Side chain choices for a minibinder against an Exiguobacterium acetyltransferase

A phenylalanine stands out from one helix of this target, offering an aromatic ring in a site bordered by arginines. The protein is a GCN5-related N-acetyltransferase from Exiguobacterium, and its partner is a 69-residue minibinder of three helices.

Target sequence: MEIRIIQAPEVISLRHEVLRPNQPIEMCTYPDDQREGTFHLGGIKDGHIVAVGTFIQRSHETYPELTYQLRGMATSPAVRGEGYGKALLEEARNRLKAQGADGWWCNARLVAVPFYERLGLTVASESFEIEGIGPHHIMVDRF

Starting binder: GLTKEEILDEFKAYIDEREEEYGLSPDEVEEAFEEFNIAYDDADPEELEEFMEEFYREFDEELEKRRRR

Here is the predicted structure of the unmutated complex.
């Protein structure tokens, strides 16, 4: 299973298909895609990108030792259940450990927490409100 | 029960309706789909349907609070 650094334009197709299917493709770019320290990973099968994820260099306000935020994680339905999501996060962990980073974070609704836990993340916070969209937890991978 | 593909189609229609009715931002839509697709990748159909039903209940409750503001 091949996971490699890909460039910002290469994440857009899966973000559109999987994360923003009813929106114009221009809504699939993040301002932070080009932020210094940000990197993108892609899972590759038969020469095609079948999984993507973006690690933005941004420290969490409450957990400032966690210096990266995961966004835009998407896996093609064509490789569903083949472990590309987990492999992508394991590669990110290995790269960030090698750089001396202490971990990374993302937000998740309570209903989603068990699935993030199956990917190897743990809950770092009690529930908190995100404006307009309800209570969330901080999910982390600490090294 | 529904297949995972049928559940995905239902989830897409659900989010599209709420986006129009409540004016969801692109980031709010993306977060919903990101969480759904993490569950979708790993869950069997029964587990995914349970996720969807729980998501709808909590998300609709939050959107109703937004309307009242």
């Amino acid at each position: 299973m091949e996971i490699r650094i890909i460039q910002a334009p290469e994440v857009i197709s899966l973000r559109h298909e999987v994360l923003r299917p009813n929106q114009p493709i221009e809504m699939c770019t993040y301002p932070d895609d080009q932020r210094e320290g940000t990197f993108h990973l892609g899972g590759i099968k038969d020469g095609h990108i079948v999984a993507v994820g973006t690690f933005i260099q941004r420290s969490h306000e409450t957990y400032p030792e966690l210096t990266y935020q995961l966004r835009g994680m998407a896996t093609s339905p064509a490789v569903r259940g083949e472990g590309y999501g987990k492999a992508l996060l394991e590669e990110a962990r290995n790269r960030l450990k090698a750089q001396g980073a202490d971990g990374w974070w993302c937000n998740a609704r309570l209903v989603a927490v068990p699935f993030y836990e199956r990917l190897g993340l743990t809950v770092a916070s009690e529930s908190f409100e995100i404006e307009g969209i309800g209570p969330h937890h901080i999910m982390v991978d600490r090294f | 029960g529904l297949t995972k593909e049928e559940i995905l189609d239902e989830f897409k229609a659900y989010i599209d309706e709420r986006e129009e009715e409540y004016g969801l931002s692109p980031d709010e839509v993306e977060e919903a789909f990101e969480e759904f697709n993490i569950a979708y990748d790993d869950a069997d159909p029964e587990e995914l349907e349970e996720f969807m039903e729980e998501f709808y209940r909590e998300f609709d409750e939050e959107l109703e609070k937004r309307r009242r503001r």

Every structure and binding outcome here comes from computational prediction, and none has been measured. The binder's second helix lies across the site, from the target's Arg20 and Arg71, past Arg109, to that phenylalanine, Phe115. Each variant is built on the running best and compared with it, beginning with the starting design.

How is the computed thermodynamic favourability of binding affected by changing binder Glu54 to Leu?

Prediction: It is essentially unaffected. Either side chain rests against the target's Val111 from the third helix, so a more hydrophobic partner seems to add little here. The starting design stays.

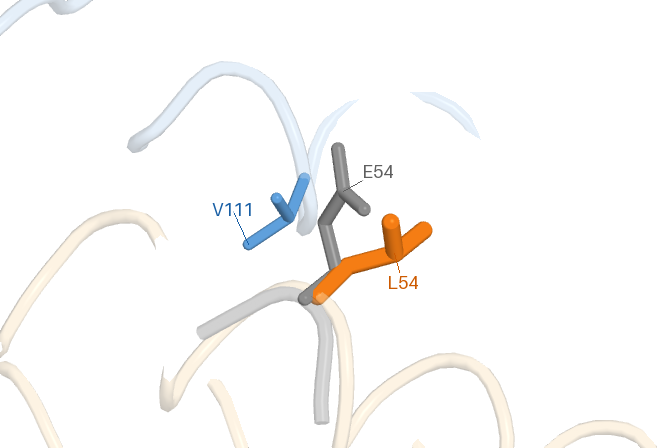
Binder Glu54 to Leu beside target Val111, with the old side chain in gray, the new one in orange and the target in blue. These views use one predicted model apiece and draw its polar contacts as dashes; the discussion ignores those that don't recur across predictions.

True or false: with Glu30 to Asp, Phe33 to Trp and Tyr40 to Leu, the modelled binder no longer binds as well as the running best.

Prediction: False; it binds about as well. Asp30 keeps the salt bridge to target Arg20 but gives up the one to Arg71, which binder Glu34 now engages, perhaps compensating. Trp33 still covers target Leu19 and Pro21, and Leu40 meets target Arg80 without tyrosine's hydrogen bond. None of these is kept.

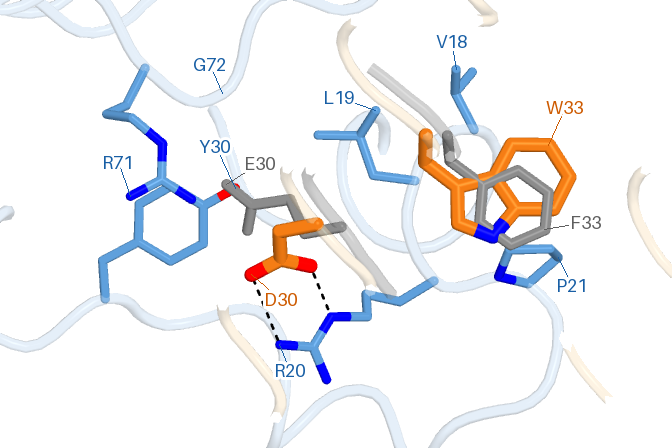
Binder Glu30 to Asp and Phe33 to Trp, with target Leu19, Arg20, Pro21 and Arg71.

Does Lys12 to Gln in the binder strengthen its predicted binding?

Prediction: No, binding stays about the same. This first-helix position only grazes the target, at Asn22 before and Pro21 after, so little appears to be at stake. Lys12 remains.

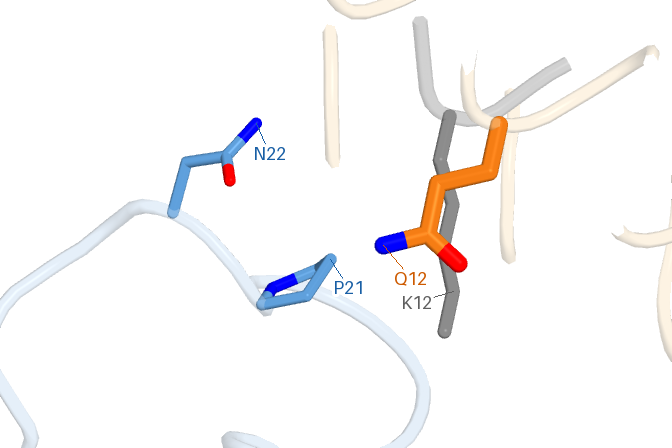
Binder Lys12 to Gln near target Pro21 and Asn22.

Could you say whether, after Asp42 to Glu, the binder is expected to attach better?

Prediction: Yes, it attaches better. At the end of the second helix, Asp42 forms a salt bridge with target Arg118. Glu42 instead lies against target Phe115, Arg118 and Leu119, and its backbone hydrogen bonds to Arg118. The extra methylene probably helps it reach this largely hydrophobic patch. This variant becomes the running best.

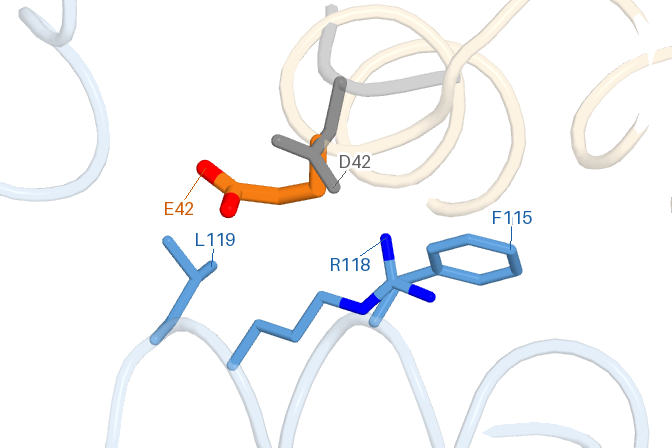
Binder Asp42 to Glu with target Phe115, Arg118 and Leu119.

True or false: Asp27 to Glu, Glu31 to Asp, Asn37 to Ser and Glu42 to Met would boost the binder's computed affinity.

Prediction: False; affinity stays level. Glu27 loses the salt bridges to target Arg20 and Arg71, and Ser37 leaves target Val18, while Asp31 still holds target Arg109 and His136. Met42 reproduces the contacts of Glu42, suggesting that reach matters more than charge there. The running best is unchanged.

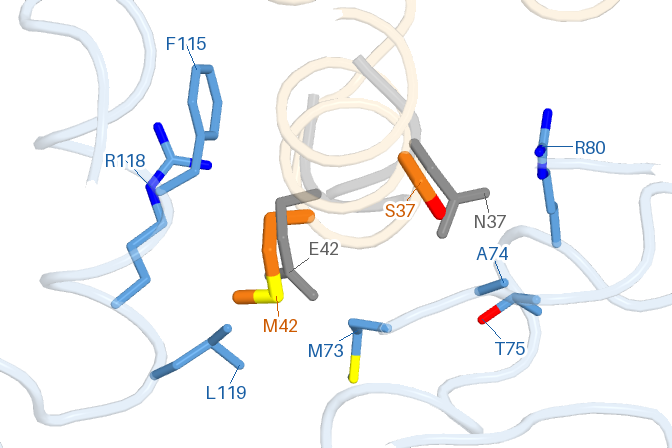
Binder Glu42 to Met and Asn37 to Ser, with target Met73, Thr75, Phe115 and Arg118.

Is Phe59 to Tyr likely to make the modelled binder stickier toward the target?

Prediction: No, likely less sticky. Both rings lean on target Arg109 from the third helix, so the local contact does not explain the drop. Elsewhere, binder Asp27 loses its bridge to target Arg71 and binder Glu31 its packing against target His136, hinting that the hydroxyl shifts the fit. Phe59 stays.

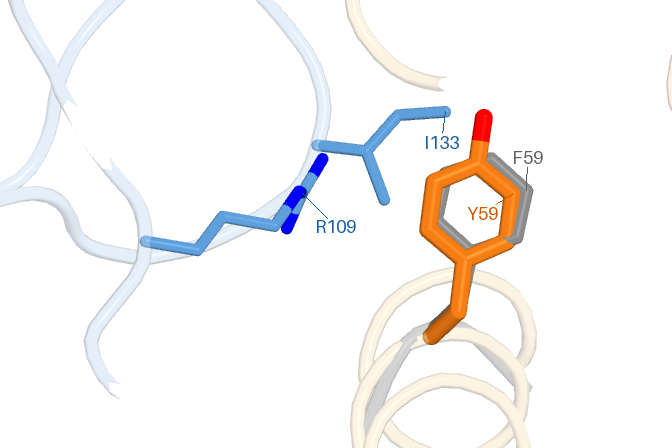
Binder Phe59 to Tyr beside target Arg109 and Ile133.

How does the computed favourability of binding respond to changing binder Phe33 to Gln?

Prediction: It hardly moves. Glutamine keeps the contact with target Leu19 and drops the one with Pro21, so the aromatic ring appears dispensable. The substitution is not adopted here.

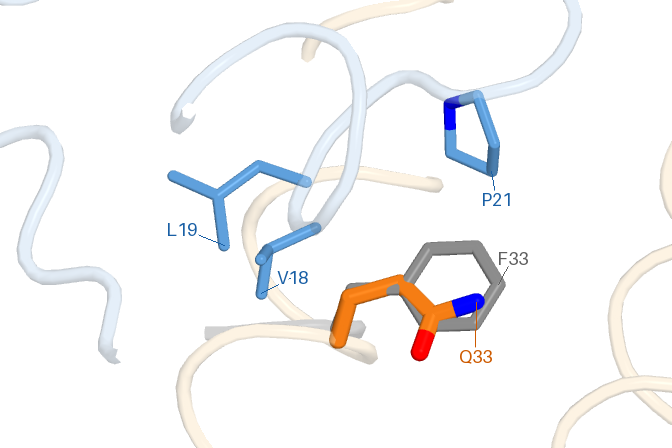
Binder Phe33 to Gln with target Val18, Leu19 and Pro21.

True or false: with Glu28 to Asn, Glu35 to Arg and Ala39 to Val, the binder is no longer expected to bind as well as the running best.

Prediction: True, it binds far less well. Glu35 has a salt bridge to target Arg109 and a hydrogen bond to its backbone. Arg35 loses both and sets one positive charge beside another. Asn28 and Val39 keep their target partners, Ile133 and Phe115, but binder Phe51 comes off Phe115. Repulsion at 35 and crowding at 39 are both plausible, and this variant cannot separate them. It is discarded.

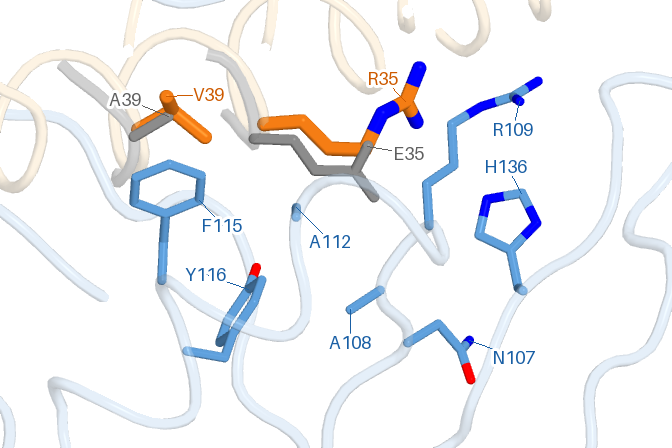
Binder Glu35 to Arg and Ala39 to Val, with target Arg109, Ala112, Phe115 and Tyr116.

Do Asp27 to Trp, Tyr40 to Gln, Glu58 to Phe and Glu62 to Asp strengthen the binder's predicted hold?

Prediction: No, binding stays about the same. Trp27 trades its salt bridges for packing against target Arg71, and Gln40 preserves the hydrogen bond to target Arg80. Phe58 settles on target Val111, while Asp62 leaves target Ile133 and Gly134 to pair with Arg109. Gains and losses may cancel, and nothing is carried forward.

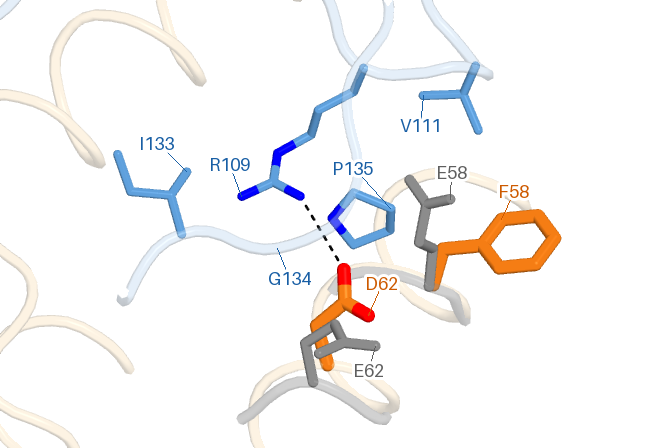
Binder Glu62 to Asp and Glu58 to Phe, with target Arg109, Val111, Ile133 and Gly134.

Would you say that, after Glu30 to Tyr, the modelled binder attaches better than before?

Prediction: No, it attaches less well. Glu30 bridges the target's Arg20 and Arg71 and hydrogen bonds to the target's own Tyr30. The new tyrosine finds hydrogen bonds to the target backbone at Met27 and Cys28, but these apparently cannot replace a negative charge between arginines. Glu30 is retained.

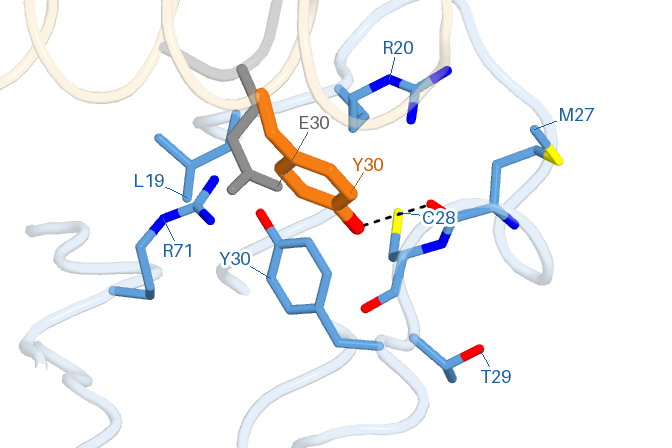
Binder Glu30 to Tyr among target Arg20, Met27, Cys28, Tyr30 and Arg71.

True or false: Glu19 to Thr, Asp27 to Leu, Asp41 to Val and Lys65 to Arg would raise the binder's predicted affinity.

Prediction: True, affinity goes up. Val41 nestles against target Thr75 and Arg80, which Asp41 only skims. Thr19 keeps a hydrogen bond to target Asn22 but not Gln23, Leu27 surrenders the salt bridges of Asp27, and position 65 has no lasting target contact either way. The first helix also gains packing on target Pro77 and Pro21. Better nonpolar contact may explain the gain, though no single substitution can claim it. All four enter the running best.

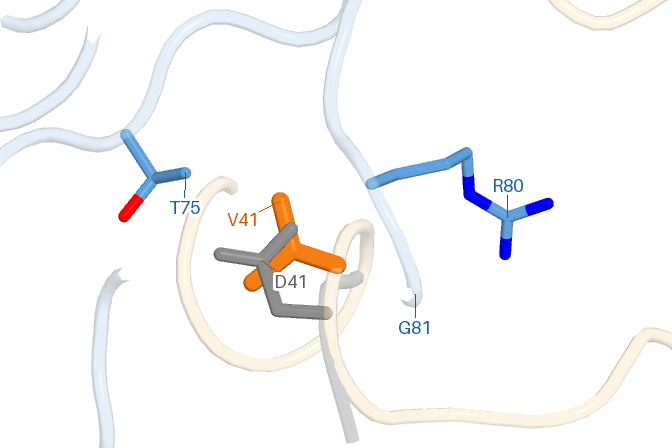
Binder Asp41 to Val with target Thr75, Arg80 and Gly81.

Are Glu28 to Ile, Phe33 to Met and Leu63 to Phe expected to make the binder stickier?

Prediction: No, likely less sticky. Ile28 stays on target Ile133, but Phe63 loses leucine's contact with that residue. Met33 lets go of target Pro21, although glutamine does the same earlier without evident cost. The cause remains uncertain, and the running best stands.

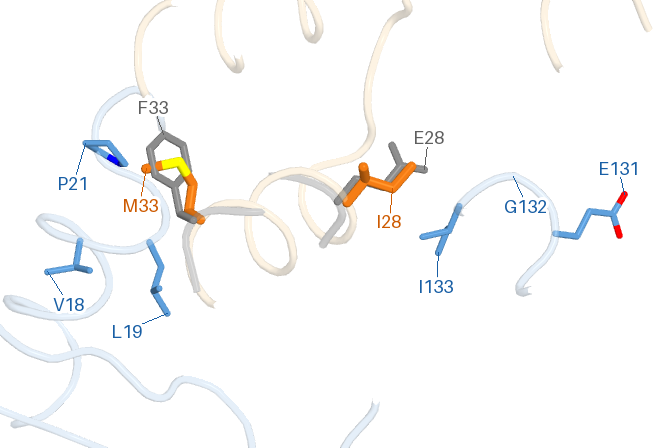
Binder Phe33 to Met and Glu28 to Ile, with target Leu19, Pro21 and Ile133.

How is the computed favourability of binding affected by Lys4 to Gln, Leu27 to Tyr, Glu31 to Trp and Glu35 to Ile in the binder?

Prediction: It goes down sharply. Gln4 gains a hydrogen bond to target Arg80, Tyr27 remains peripheral, and Trp31 lies against target His136. Ile35 still touches target Arg109 and Ala112 but lacks glutamate's polar bonds. Replacing both acids near Arg109 with bulky hydrophobic groups may be the trouble. None is kept.

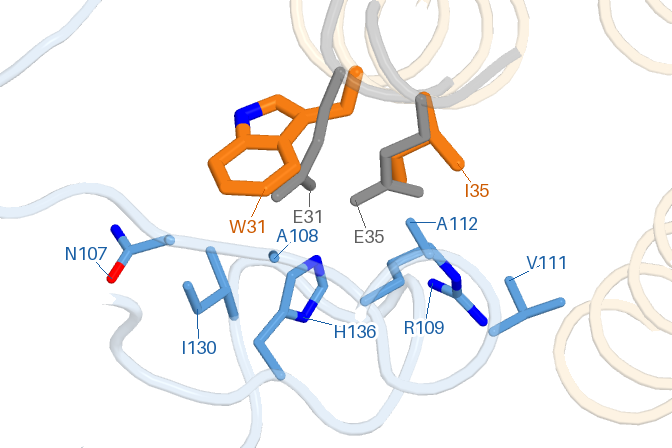
Binder Glu35 to Ile and Glu31 to Trp, with target Arg109, Ala112 and His136.

True or false: with Glu31 to Asp, Phe33 to Gln and Glu35 to Ala, the modelled binder no longer binds as well as the running best.

Prediction: False; it binds better now. Ala35 gives up the polar bonds to target Arg109 but still touches it. Where Glu31 has only marginal contact in the running best, Asp31 bridges to Arg109, hydrogen bonds to target His136 and meets target Ile133. Binder Glu58 also pairs with Arg109, and Gln33 covers target Leu19 and Pro21 as the ring does. Perhaps a small residue at 35 lets other acids serve the arginine, though alanine is never tested alone. All three are carried forward.

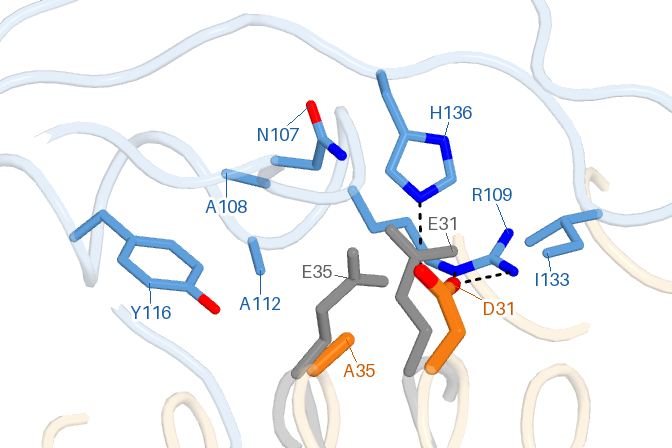
Binder Glu35 to Ala and Glu31 to Asp, with target Arg109, Ile133 and His136.

Do Leu24 to Glu, Glu30 to Trp, Glu58 to Ala and Arg66 to Glu in the binder strengthen predicted binding?

Prediction: No, binding gets much weaker. The variant cannot be placed reliably on the target, so its contacts are unknown. Leu24 and Arg66 are marginal beforehand, whereas Glu30 pairs with target Arg20 and Arg71, and Glu58 with target Arg109. Losing those acids is a reasonable suspect. The variant is dropped.

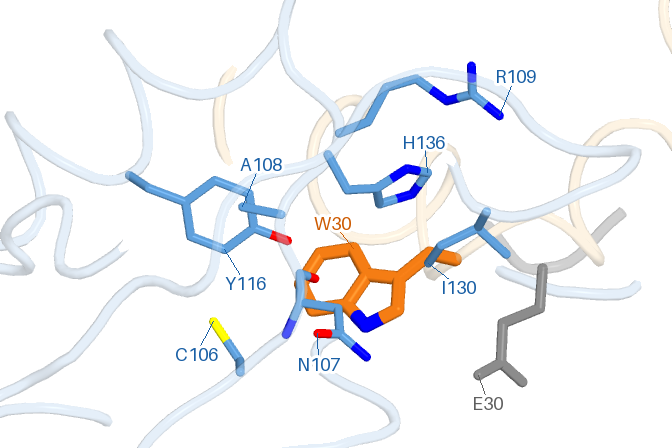
Binder Glu30 to Trp, with the variant superimposed on the earlier design's pose and target Arg109, Tyr116 and His136 drawn.

Could you say whether, after Leu8 to Phe, Lys12 to Phe, Asn37 to Asp and Phe51 to Pro, the binder is expected to attach better?

Prediction: No, it attaches far less well. Phe51 spans target Val111, Ala112 and Phe115, whereas proline scarcely reaches Val111 and may distort the third helix. Asp37 loses a hydrogen bond to the backbone of target Thr75, Phe8 leaves target Pro77, and Phe12 stays on target Pro21. Several losses could contribute, and the running best is retained.

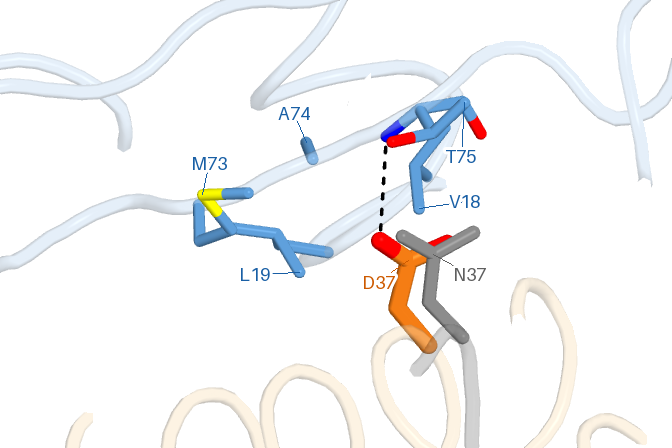
Binder Asn37 to Asp near target Val18, Met73 and Thr75.

True or false: Tyr40 to Asp would boost the binder's computed affinity.

Prediction: False; affinity goes down. Asp40 gains a salt bridge with target Arg80 but loses the ring's contact with target Pro77, and binder Val41 slips off Arg80. Leucine and glutamine are tolerated here in earlier combinations, so this spot seems to prefer a larger, neutral side chain to a short acid. Tyr40 stays.

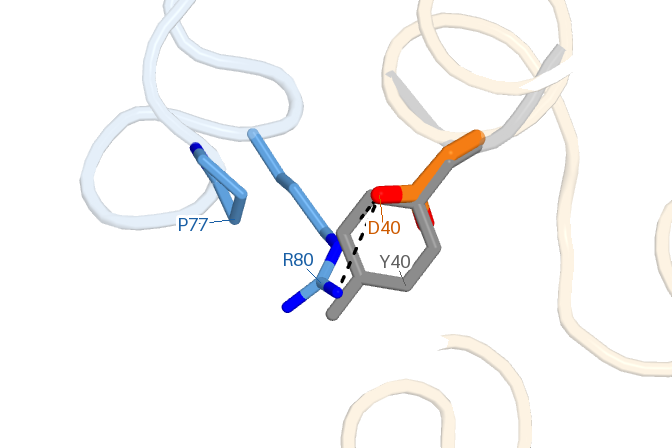
Binder Tyr40 to Asp with target Pro77 and Arg80.

The best design overall carries Asp42 to Glu, then Glu19 to Thr, Asp27 to Leu, Asp41 to Val and Lys65 to Arg, then Glu31 to Asp, Phe33 to Gln and Glu35 to Ala. It is predicted to bind far better than the start, and its interface is modelled with confidence.

Final binder: GLTKEEILDEFKAYIDERTEEYGLSPLEVEDAQEAFNIAYVEADPEELEEFMEEFYREFDEELERRRRR

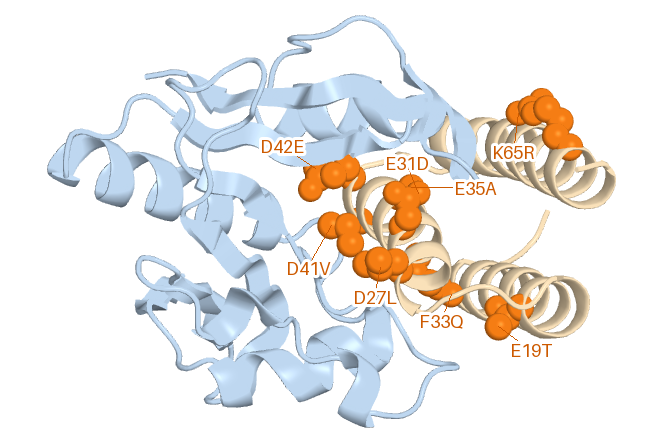
The final complex, with the target pale blue, the binder pale orange and side chains that differ from the start as orange spheres.

What does this target want from a binder? The predictions favour well-placed acids: one at binder position 30, facing target Arg20 and Arg71, and binder Asp31 and Glu58 around target Arg109, accompanied by a small Ala35. Other salt bridges, such as those of binder Asp27, appear expendable.

They also favour close packing. Binder Ile38, Ala39 and Phe51 surround target Phe115, joined by a side chain at 42 long enough to reach it. Neutral Tyr40 and Val41 on the binder cover the target's Thr75, Pro77 and Arg80, while binder positions 12, 33 and 54 allow some latitude.

On the evidence of single substitutions, the predictions argue against tyrosine at binder positions 30 and 59 and aspartate at 40. Less certainly, because these come in groups, they discourage tryptophan at 30 or 31, arginine or isoleucine at 35, and proline at 51.